# Substitutions in an antibody Fv against ribosomal protein eL30

The target was large ribosomal subunit protein eL30 from Methanothrix thermoacetophila.

Target sequence: MINIDRALRSSIRTGKVVLGSNSSLEHGLRGDAKLIIYASDCPEHVRQKLRSLEVPVYAYQSSGRDLGAACGKPFPVAALAVIEPGDSEIMALLREIRGVANE

Starting Fv, with VH and VL each numbered sequentially: VH: QVQLVQSGAEVKKPGASVKVSCKASGYTFTDYSIHWVRQAPGQGLEWMGYIYPIVGEAKYHQNFKDRVTMTRDTSISTAYMELSRLRSDDTAVYYCARGGSRPDVRAWIAYWGQGTTVTVSS VL: DIVMSQSPSSLSASVGDRVTITCKSSQSLFVDILDKNFLAWYQQKPGKSPKLLIYWGSSRLSGVPDRFSGSGSGTDFTLTISSLQPEDFATYYCQQRADGYTFGQGTKLEIK

Modelled complex:
């Protein structure tokens, strides 16, 4: 299992990540988001909107609480957008996951 | 200066495949999606899909989904579009294109390659 | 797919004329979260690649002359050229990206 949590922390530290469903949707629609991640308990209406965006979208395998913790935050994160990956391998790891998932 | 330089014209028979290249320069190739748009003679513009080079993920318009493959080679900053099982109505100019550089224009196709003419005839 | 219908399909006009081209979409292009219309206008001359003129419905790209303006909202949009110049004779396309990417069929503007 690829560990996306470590890559997320690296993006937050060395790049630019916005947290929240509305912020993620906004940046996805503007065209400056490079990746969107949503938690397993993200509300269905939010997931539908995010999946309609023309940006790579990844379904995080755990809850918003776990996604928030992966981002170093004390609050749940339903969705986030990576604007600048920085030094992170997050985009390369996503490529590996999608190779398996799209079979 | 952002440049997209495409491969040369192709003449193909029905049933064959064509692979058009698009070499990018003047920017960080992996930072922007590459779109493919075609235009049949005397006709309008038809969006085919895009590829996101840093991930290698592509999304295709439904009309091309089972015949088109979009790829890239990040080491040479080049995107590719391959269209298989060619028909005479695939005769068109094929463009690669990129979004704008400014944040407010980034969502909109603003830089275009010179186009590649593909002719499909018996 | 959102269908984009342009009107007229072609028109003839003289240098100095005011010209309007309309574009209608089958669904609203207004996106509430951004408070923006997801519509652009392109110019294309024979044998050349398209050029972006207007984006977000009414924003003019840097370097585009101010005689070009975009207006409208929702499903009805207009490109206006306030005083035609010889270099403006071209085909014009509207394009939506509210859901996928769809171009109008084009409007050919010819010299009278």
């Amino acid at each position: 299992m690829i560990n996306i949590d470590r890559a997320l922390r690296s993006s937050i530290r060395t790049g630019k990540v916005v947290l929240g469903s509305n912020s993620s949707l906004e940046h996805g629609l503007r065209g400056d988001a490079k990746l969107i991640i949503y938690a397993s308990d993200c509300p269905e209406h939010v997931r539908q909107k995010l999946r309609s965006l023309e940006v790579p979208v990844y379904a995080y395998q755990s809850s918003g609480r776990d996604l928030g913790a992966a981002c170093g935050k004390p609050f749940p994160v339903a969705a986030l957008a990576v604007i600048e990956p920085g030094d992170s391998e997050i985009m390369a790891l996503l490529r590996e996951i999608r190779g398996v998932a799209n079979e | 200066q952002v440049q997209l330089v495409q491969s040369g014209a192709e003449v193909k028979k029905p049933g064959a495949s064509v692979k058009v290249s698009c070499k990018a320069s003047g920017y960080t190739f992996t930072d922007y999606s590459i779109h493919w748009v075609r235009q049949a003679p005397g006709q309008g513009l038809e969006w085919m899909g895009y590829i996101y080079p840093i991930v290698g993920e592509a999304k295709y318009h439904q009309n091309f989904k089972d015949r088109v493959t979009m790829t890239r080679d990040t080491s040479i900053s080049t995107a590719y579009m391959e269209l298989s099982r060619l028909r005479s109505d695939d005769t068109a100019v094929y463009y690669c294109a990129r979004g704008g550089s400014r944040p407010d224009v980034r969502a909109w196709i603003a830089y275009w390659g010179q186009g590649t003419t593909v002719t499909v005839s018996s | 797919d959102i269908v984009m219908s342009q009107s007229p399909s072609s028109l003839s006009a003289s240098v100095g004329d005011r010209v309007t081209i309309t574009c209608k979409s089958s669904q609203s292009l207004f996106v509430d979260i951004l408070d923006k219309n997801f519509l652009a206008w392109y110019q294309q001359k024979p044998g050349k690649s398209p050029k972006l003129l207007i984006y977000w419905g009414s924003s003019r790209l840097s370097g585009v002359p101010d005689r070009f303006s975009g207006s409208g909202s929702g499903t009805d949009f207009t490109l206006t050229i306030s005083s035609l110049q010889p270099e403006d004779f071209a085909t014009y396309y509207c394009q939506q990206r509210a859901d996928g990417y769809t171009f109008g069929q084009g409007t050919k503007l010819e010299i009278k």

The structures and binding effects described here, however plausible, were computed and not measured.

## The VH loops and the target loop around E54

As a variant of the starting Fv, VH Y52->F was predicted to be a much stronger binder. The tyrosine, in CDR-H2, had rested against target P56, whereas the phenylalanine lay along target E54, V55 and P56. VH V55 also gained contact with target R98. The two rings differ only by a hydroxyl, so its removal probably let the ring settle against this loop without burying a polar group. This design became the parent, the best so far and the basis for further substitutions.

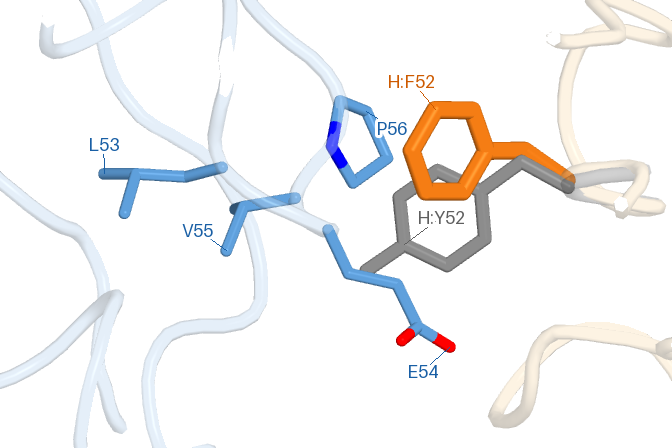
VH Y52->F beside target L53, E54, V55 and P56, with the old binder laid onto the new pose, the old side chain gray, the new one orange and target residues blue. These views use one predicted model apiece and draw its polar contacts as dashes; the discussion ignores those that don't recur across predictions.

Carrying VH H35->I, the Fv was predicted to bind more weakly than the parent. The CDR-H1 histidine had formed a hydrogen bond with target E54, which the isoleucine only grazed. Other contacts shifted too: VH V55 exchanged target L94 and R98 for P56 and R95, and VH R106 lost a hydrogen bond to the backbone of target G31. The likeliest cost was depriving the glutamate of a polar partner. The histidine was kept.

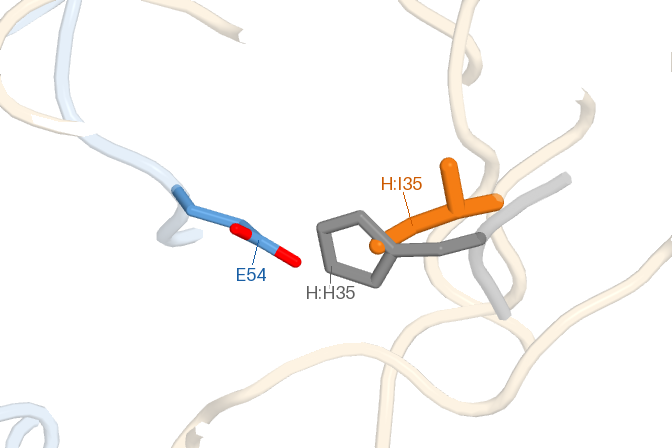
VH H35->I beside target E54.

VH S33->A seemed to hurt predicted binding. The serine, also in CDR-H1, had both touched target E54 and hydrogen-bonded to it, while alanine preserved only the touch. With no other contact changing, the hydroxyl appeared to be what mattered, plausibly because a carboxylate at an interface needs donors to replace the water it sheds. The parent stayed as it was.

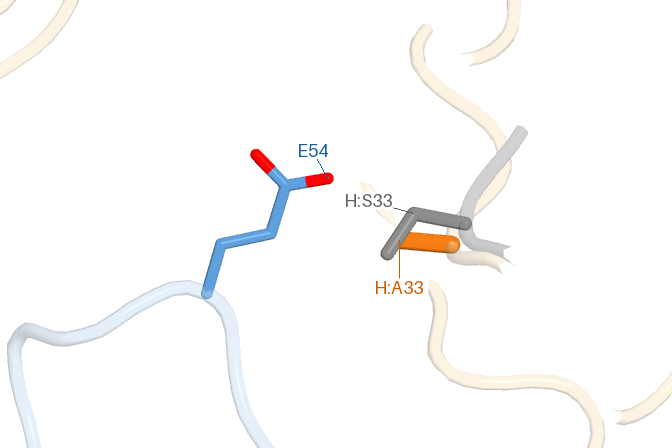
VH S33->A beside target E54.

## The VH loops, CDR-L1 and the target helices

The variant combining VH I54->Q and VL I33->V was modelled as a weaker binder than the parent. In CDR-H2, isoleucine had touched target P56 and M91; glutamine kept M91, lost P56 and made a backbone hydrogen bond to target R95. In CDR-L1, the shorter valine met target L25, E26 and L29, where isoleucine had met N22 and E26. Both substitutions removed nonpolar surface, which may have been the cost, but their effects could not be separated. Neither was carried forward.

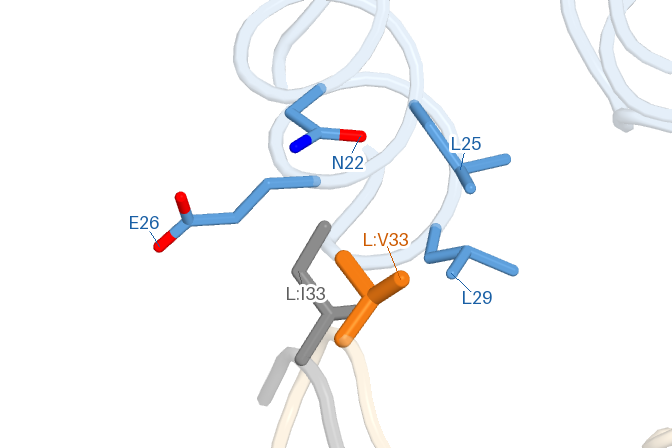
VL I33->V beside target N22, L25, E26 and L29.

With VH T30->I and VH F52->Y, the Fv was expected to bind far more weakly than the parent. The CDR-H1 threonine had only brushed target R95, and isoleucine found no lasting contact. The restored tyrosine touched target V55 and P56 but not E54. Because the first design had isolated this same hydroxyl, the tyrosine was the likelier cause, although a contribution from VH I30 could not be excluded. Both were dropped.

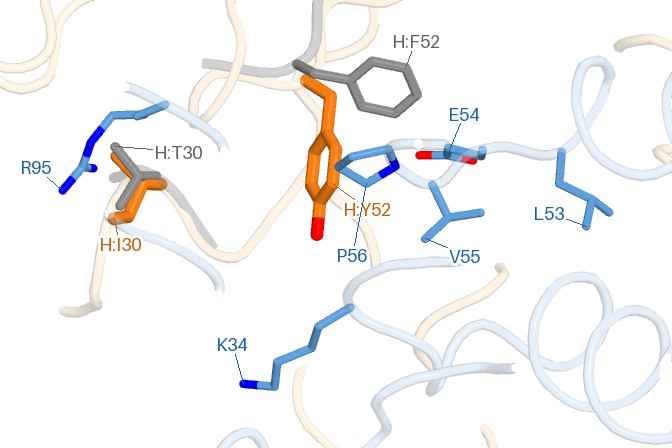
VH F52->Y and VH T30->I with target K34, L53, E54, V55, P56 and R95.

VH G99->N appeared to help binding in the predictions. Glycine at this CDR-H3 position had made no stable contact, whereas asparagine reached target E54 with a hydrogen bond. That gain apparently outweighed the loss of the bond from VH R106 to the backbone of target G31. It also fitted the results at VH S33 and H35, where taking partners away from the glutamate had been unfavorable. This design became the parent.

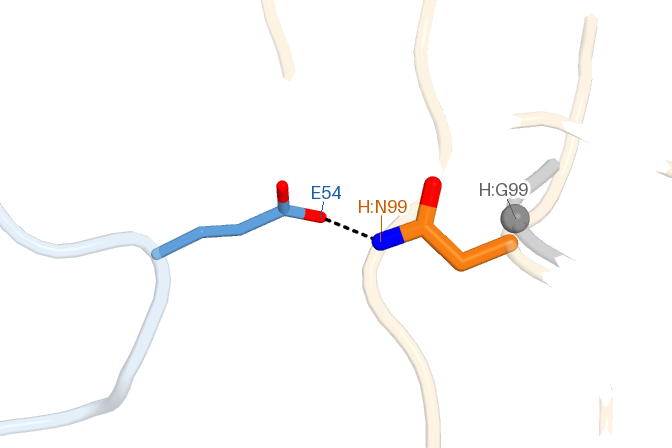
VH G99->N beside target E54.

As a variant of the new parent, VH G56->Q was predicted to be about equally effective. The CDR-H2 glycine had not engaged the target, and glutamine merely skimmed target E103, the last residue of the chain. Such a glancing contact by a flexible side chain probably offered little. The glycine was retained.

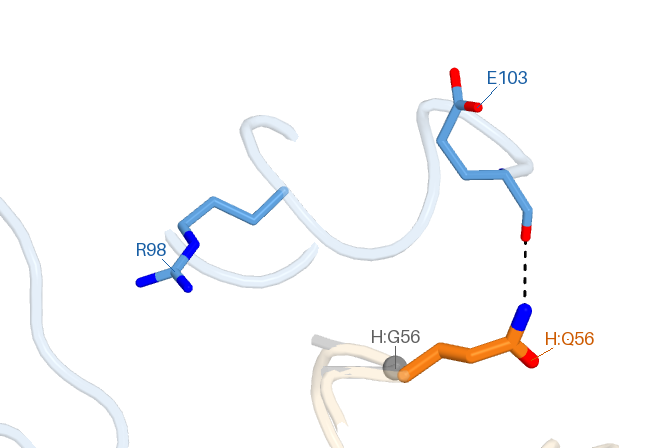
VH G56->Q with target R98 and E103.

Carrying VH I54->L, the Fv was computed to be a weaker binder than the parent. Isoleucine had leaned on both M91 and R95 in a target helix, but leucine held only M91, and VL I33 also lost its contact with target L25. Since the two side chains are isomers, the result suggested that shape mattered here, with isoleucine's branch near the backbone fitting the helix better. The parent was unchanged.

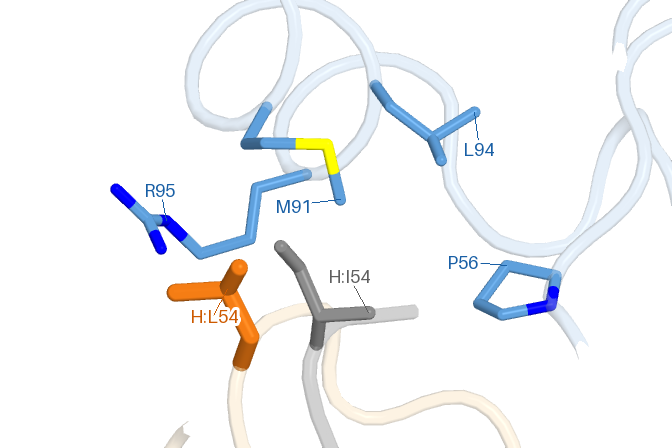
VH I54->L beside target P56, M91, L94 and R95.

VH D31->E looked neutral for predicted binding. Neither acidic side chain at this CDR-H1 position made a persistent contact with the target, and the charge was conserved. Framework residue VH T74 gained hydrogen bonds to target N102, but these brought no evident benefit, so an added contact alone did not guarantee a better design. The substitution was not kept.

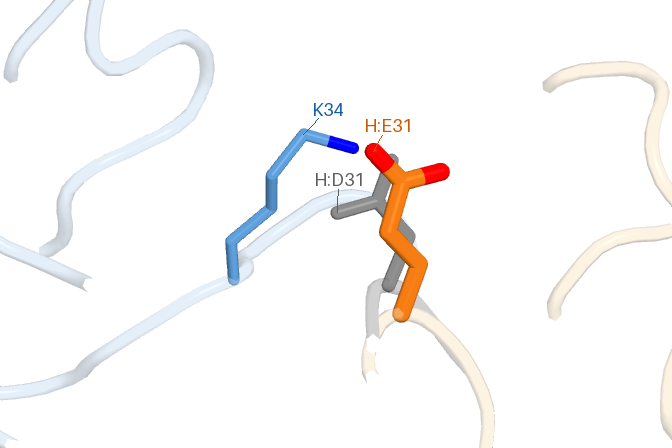
VH D31->E with target K34.

The VL I33->Y variant was predicted to be a much weaker binder than the parent. Isoleucine had fitted against N22, L25 and E26 on a target helix. Tyrosine kept L25 and reached L29 but gave up N22 and E26, while VH I54 lost contact with target R95. The ring was probably too bulky to sit where the branched aliphatic chain had been. Isoleucine stayed.

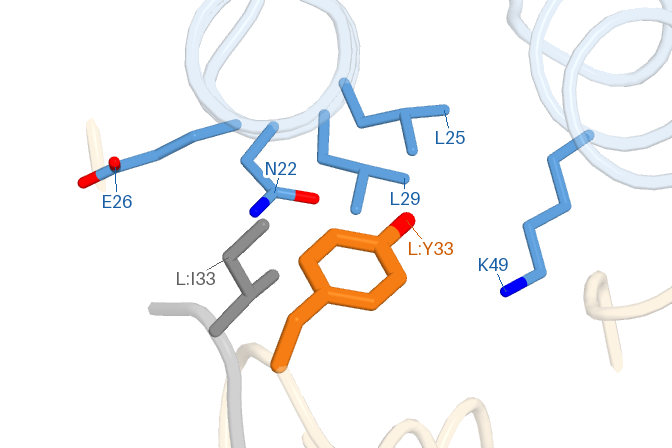
VL I33->Y with target N22, L25, E26, L29 and K49.

Bearing VH V55->N and VL L34->V, the Fv was expected to bind more strongly than the parent. In CDR-H2, asparagine kept the valine's contact with target L94 but not that with R98. In CDR-L1, valine preserved the leucine's contacts with target E26, L29 and R30 and added a backbone hydrogen bond to R30. VL W56 also came to rest against that arginine, although VL K36 now brought a positive charge close to it. The shorter VL side chain may have let the loop draw nearer to the helix, but neither substitution was tested alone. Both entered the new parent.

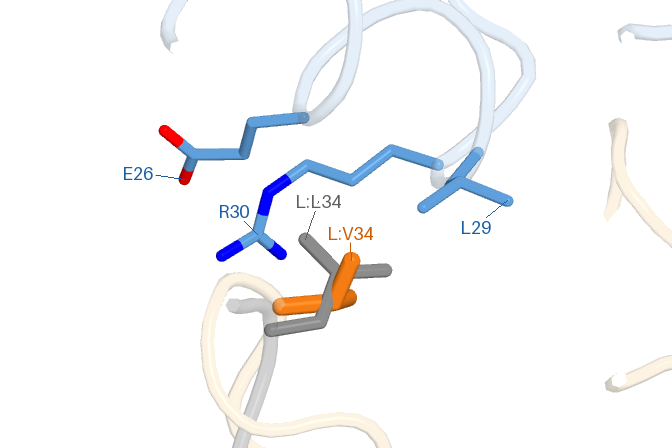
VL L34->V beside target E26, L29 and R30.

## The CDR-H2 aromatics and target L53 to P56

VH Y50->F seemed to leave predicted binding about the same. The CDR-H2 ring still lay against target E54, but its hydrogen bond to the backbone of target L53 disappeared with the hydroxyl. Unlike the bond from VH S33 to the charged glutamate, this one may have gained little over a bond to water. The parent kept its tyrosine.

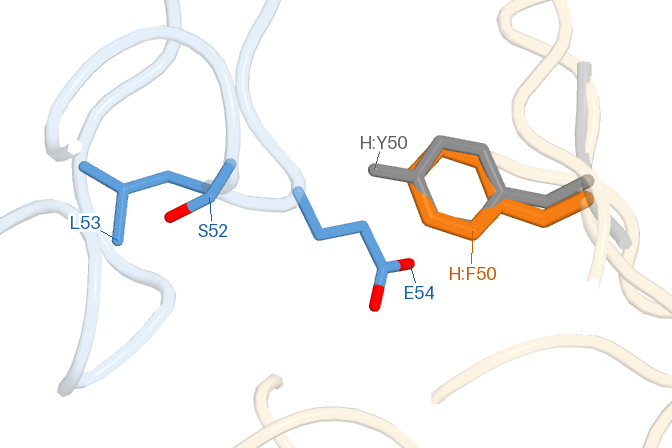
VH Y50->F beside target S52, L53 and E54.

As a variant of the parent, the design with VH F52->P and VH N99->Y was modelled as a far weaker binder. Proline made none of the phenylalanine's contacts with target E54, V55 and P56, although the new tyrosine touched E54 and still hydrogen-bonded to it. The whole pose shifted: VL R97 lost its salt bridge to target E54, VH S33 no longer pressed against that residue, and VL I33 left target E26. Losing the CDR-H2 ring and crowding the glutamate could each have contributed. Neither substitution was retained.

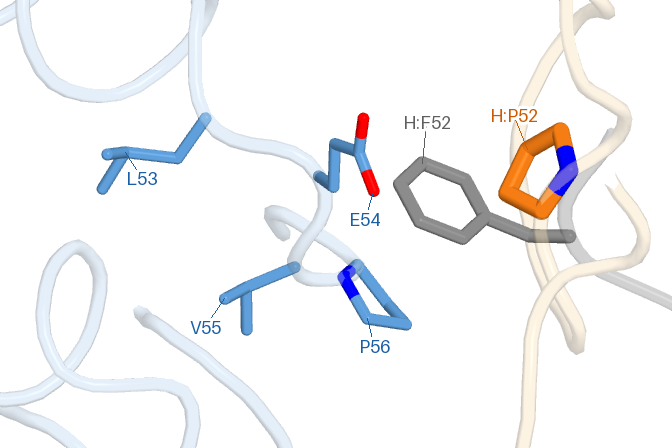
VH F52->P with target L53, E54, V55 and P56.

## The target helices around R30 and L94

Carrying VL V34->K, the Fv was predicted to bind much more weakly than the parent. Valine had touched target E26, L29 and R30 and made a backbone hydrogen bond to R30. Lysine kept only a contact with R30, without the bond. VL K36 no longer sat near that arginine, but any relief was evidently insufficient. A long, positive side chain probably suited neither the close fit nor the arginine's charge. Valine remained.

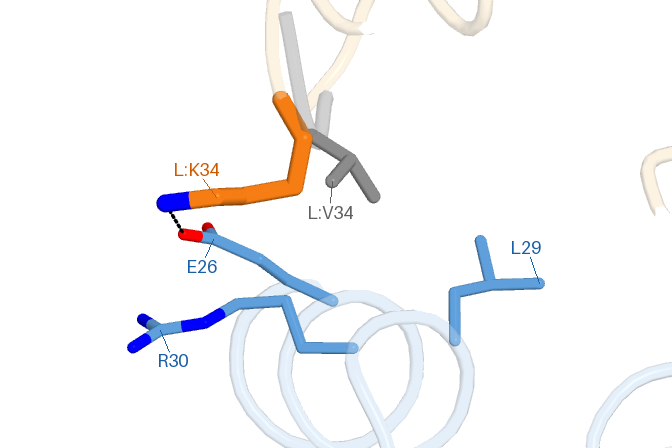
VL V34->K beside target E26, L29 and R30.

Together, VH F52->L and VL V34->I seemed to hurt predicted binding. Each new side chain touched the same target residues as its predecessor, and the backbone hydrogen bond to target R30 survived, so the direct contacts did not explain the result. Elsewhere, VH I54 gained contact with target P56, while VH N99 lost its hydrogen bond to target E54. That loss was a possible cause, though it could not be traced to either substitution. The parent stood.

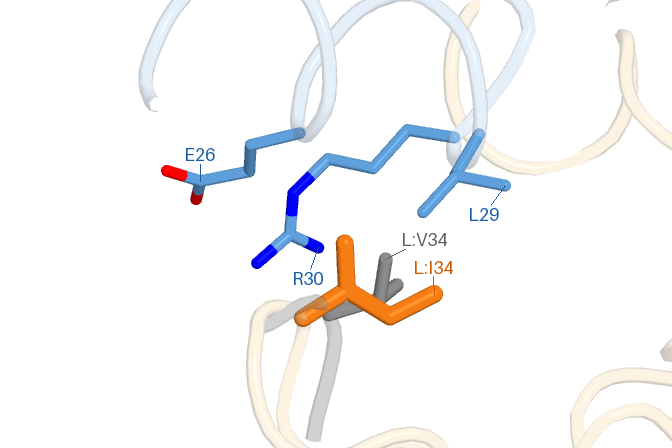
VL V34->I beside target E26, L29 and R30.

The variant with VH N55->F and VH R106->E was computed to be a much weaker binder than the parent. Phenylalanine kept the contact with target L94 and added P56. In CDR-H3, glutamate still touched target G31 and removed the positive charge that had sat near target K34. Both changes looked harmless or even helpful, so the contacts did not account for the large decline or show which substitution caused it. Neither was adopted.

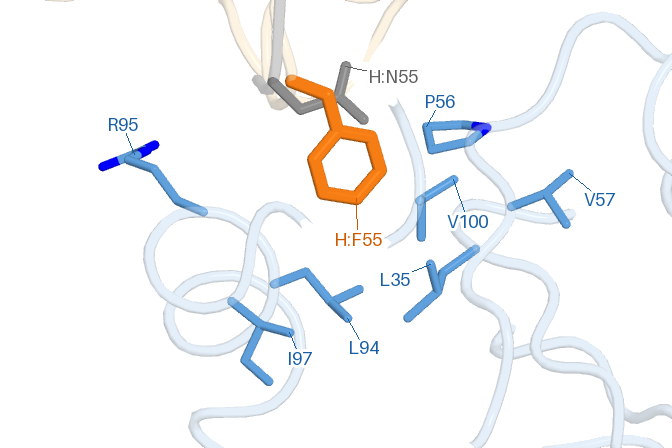
VH N55->F with target L35, P56, V57, L94, R95, I97 and V100.

## The whole interface

The best design carried VH Y52->F, VH V55->N, VH G99->N and VL L34->V. It had a confidently modelled interface and was predicted to bind far more strongly than the starting Fv.

Final sequence: VH: QVQLVQSGAEVKKPGASVKVSCKASGYTFTDYSIHWVRQAPGQGLEWMGYIFPINGEAKYHQNFKDRVTMTRDTSISTAYMELSRLRSDDTAVYYCARNGSRPDVRAWIAYWGQGTTVTVSS VL: DIVMSQSPSSLSASVGDRVTITCKSSQSLFVDIVDKNFLAWYQQKPGKSPKLLIYWGSSRLSGVPDRFSGSGSGTDFTLTISSLQPEDFATYYCQQRADGYTFGQGTKLEIK

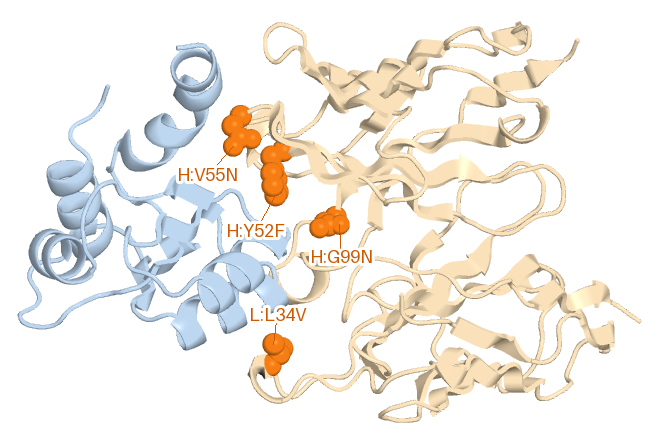
The final complex, with the target pale blue, the binder pale orange and the side chains that differ from the start shown as orange spheres.

The predictions favored a binder that surrounded target E54 with polar partners: hydrogen bonds from VH S33, H35 and N99 and VL Y101, and a salt bridge from VL R97. Single substitutions supported the three VH positions, while the VL partners were not varied. Beside them, the preference was for phenylalanine at VH 52 along target E54 to P56, with either tyrosine or phenylalanine at VH 50.

Against the helices, the predictions favored branched aliphatic side chains of particular shapes: isoleucine at VH 54 on target M91, L94 and R95, and isoleucine at VL 33 on target L25, E26 and L29. Valine at VL 34 suited target E26, L29 and R30, though its advantage over leucine was seen only alongside asparagine at VH 55. The substitutions at VH 31 and VH 56 offered no gain.

The predictions argued against removing hydrogen bonds to target E54, and against tyrosine at VH 52, leucine at VH 54, a bulky ring at VL 33 and lysine at VL 34. Proline or leucine at VH 52, and the pairing of VH F55 with VH E106, were also disfavored, though only on the evidence of double substitutions.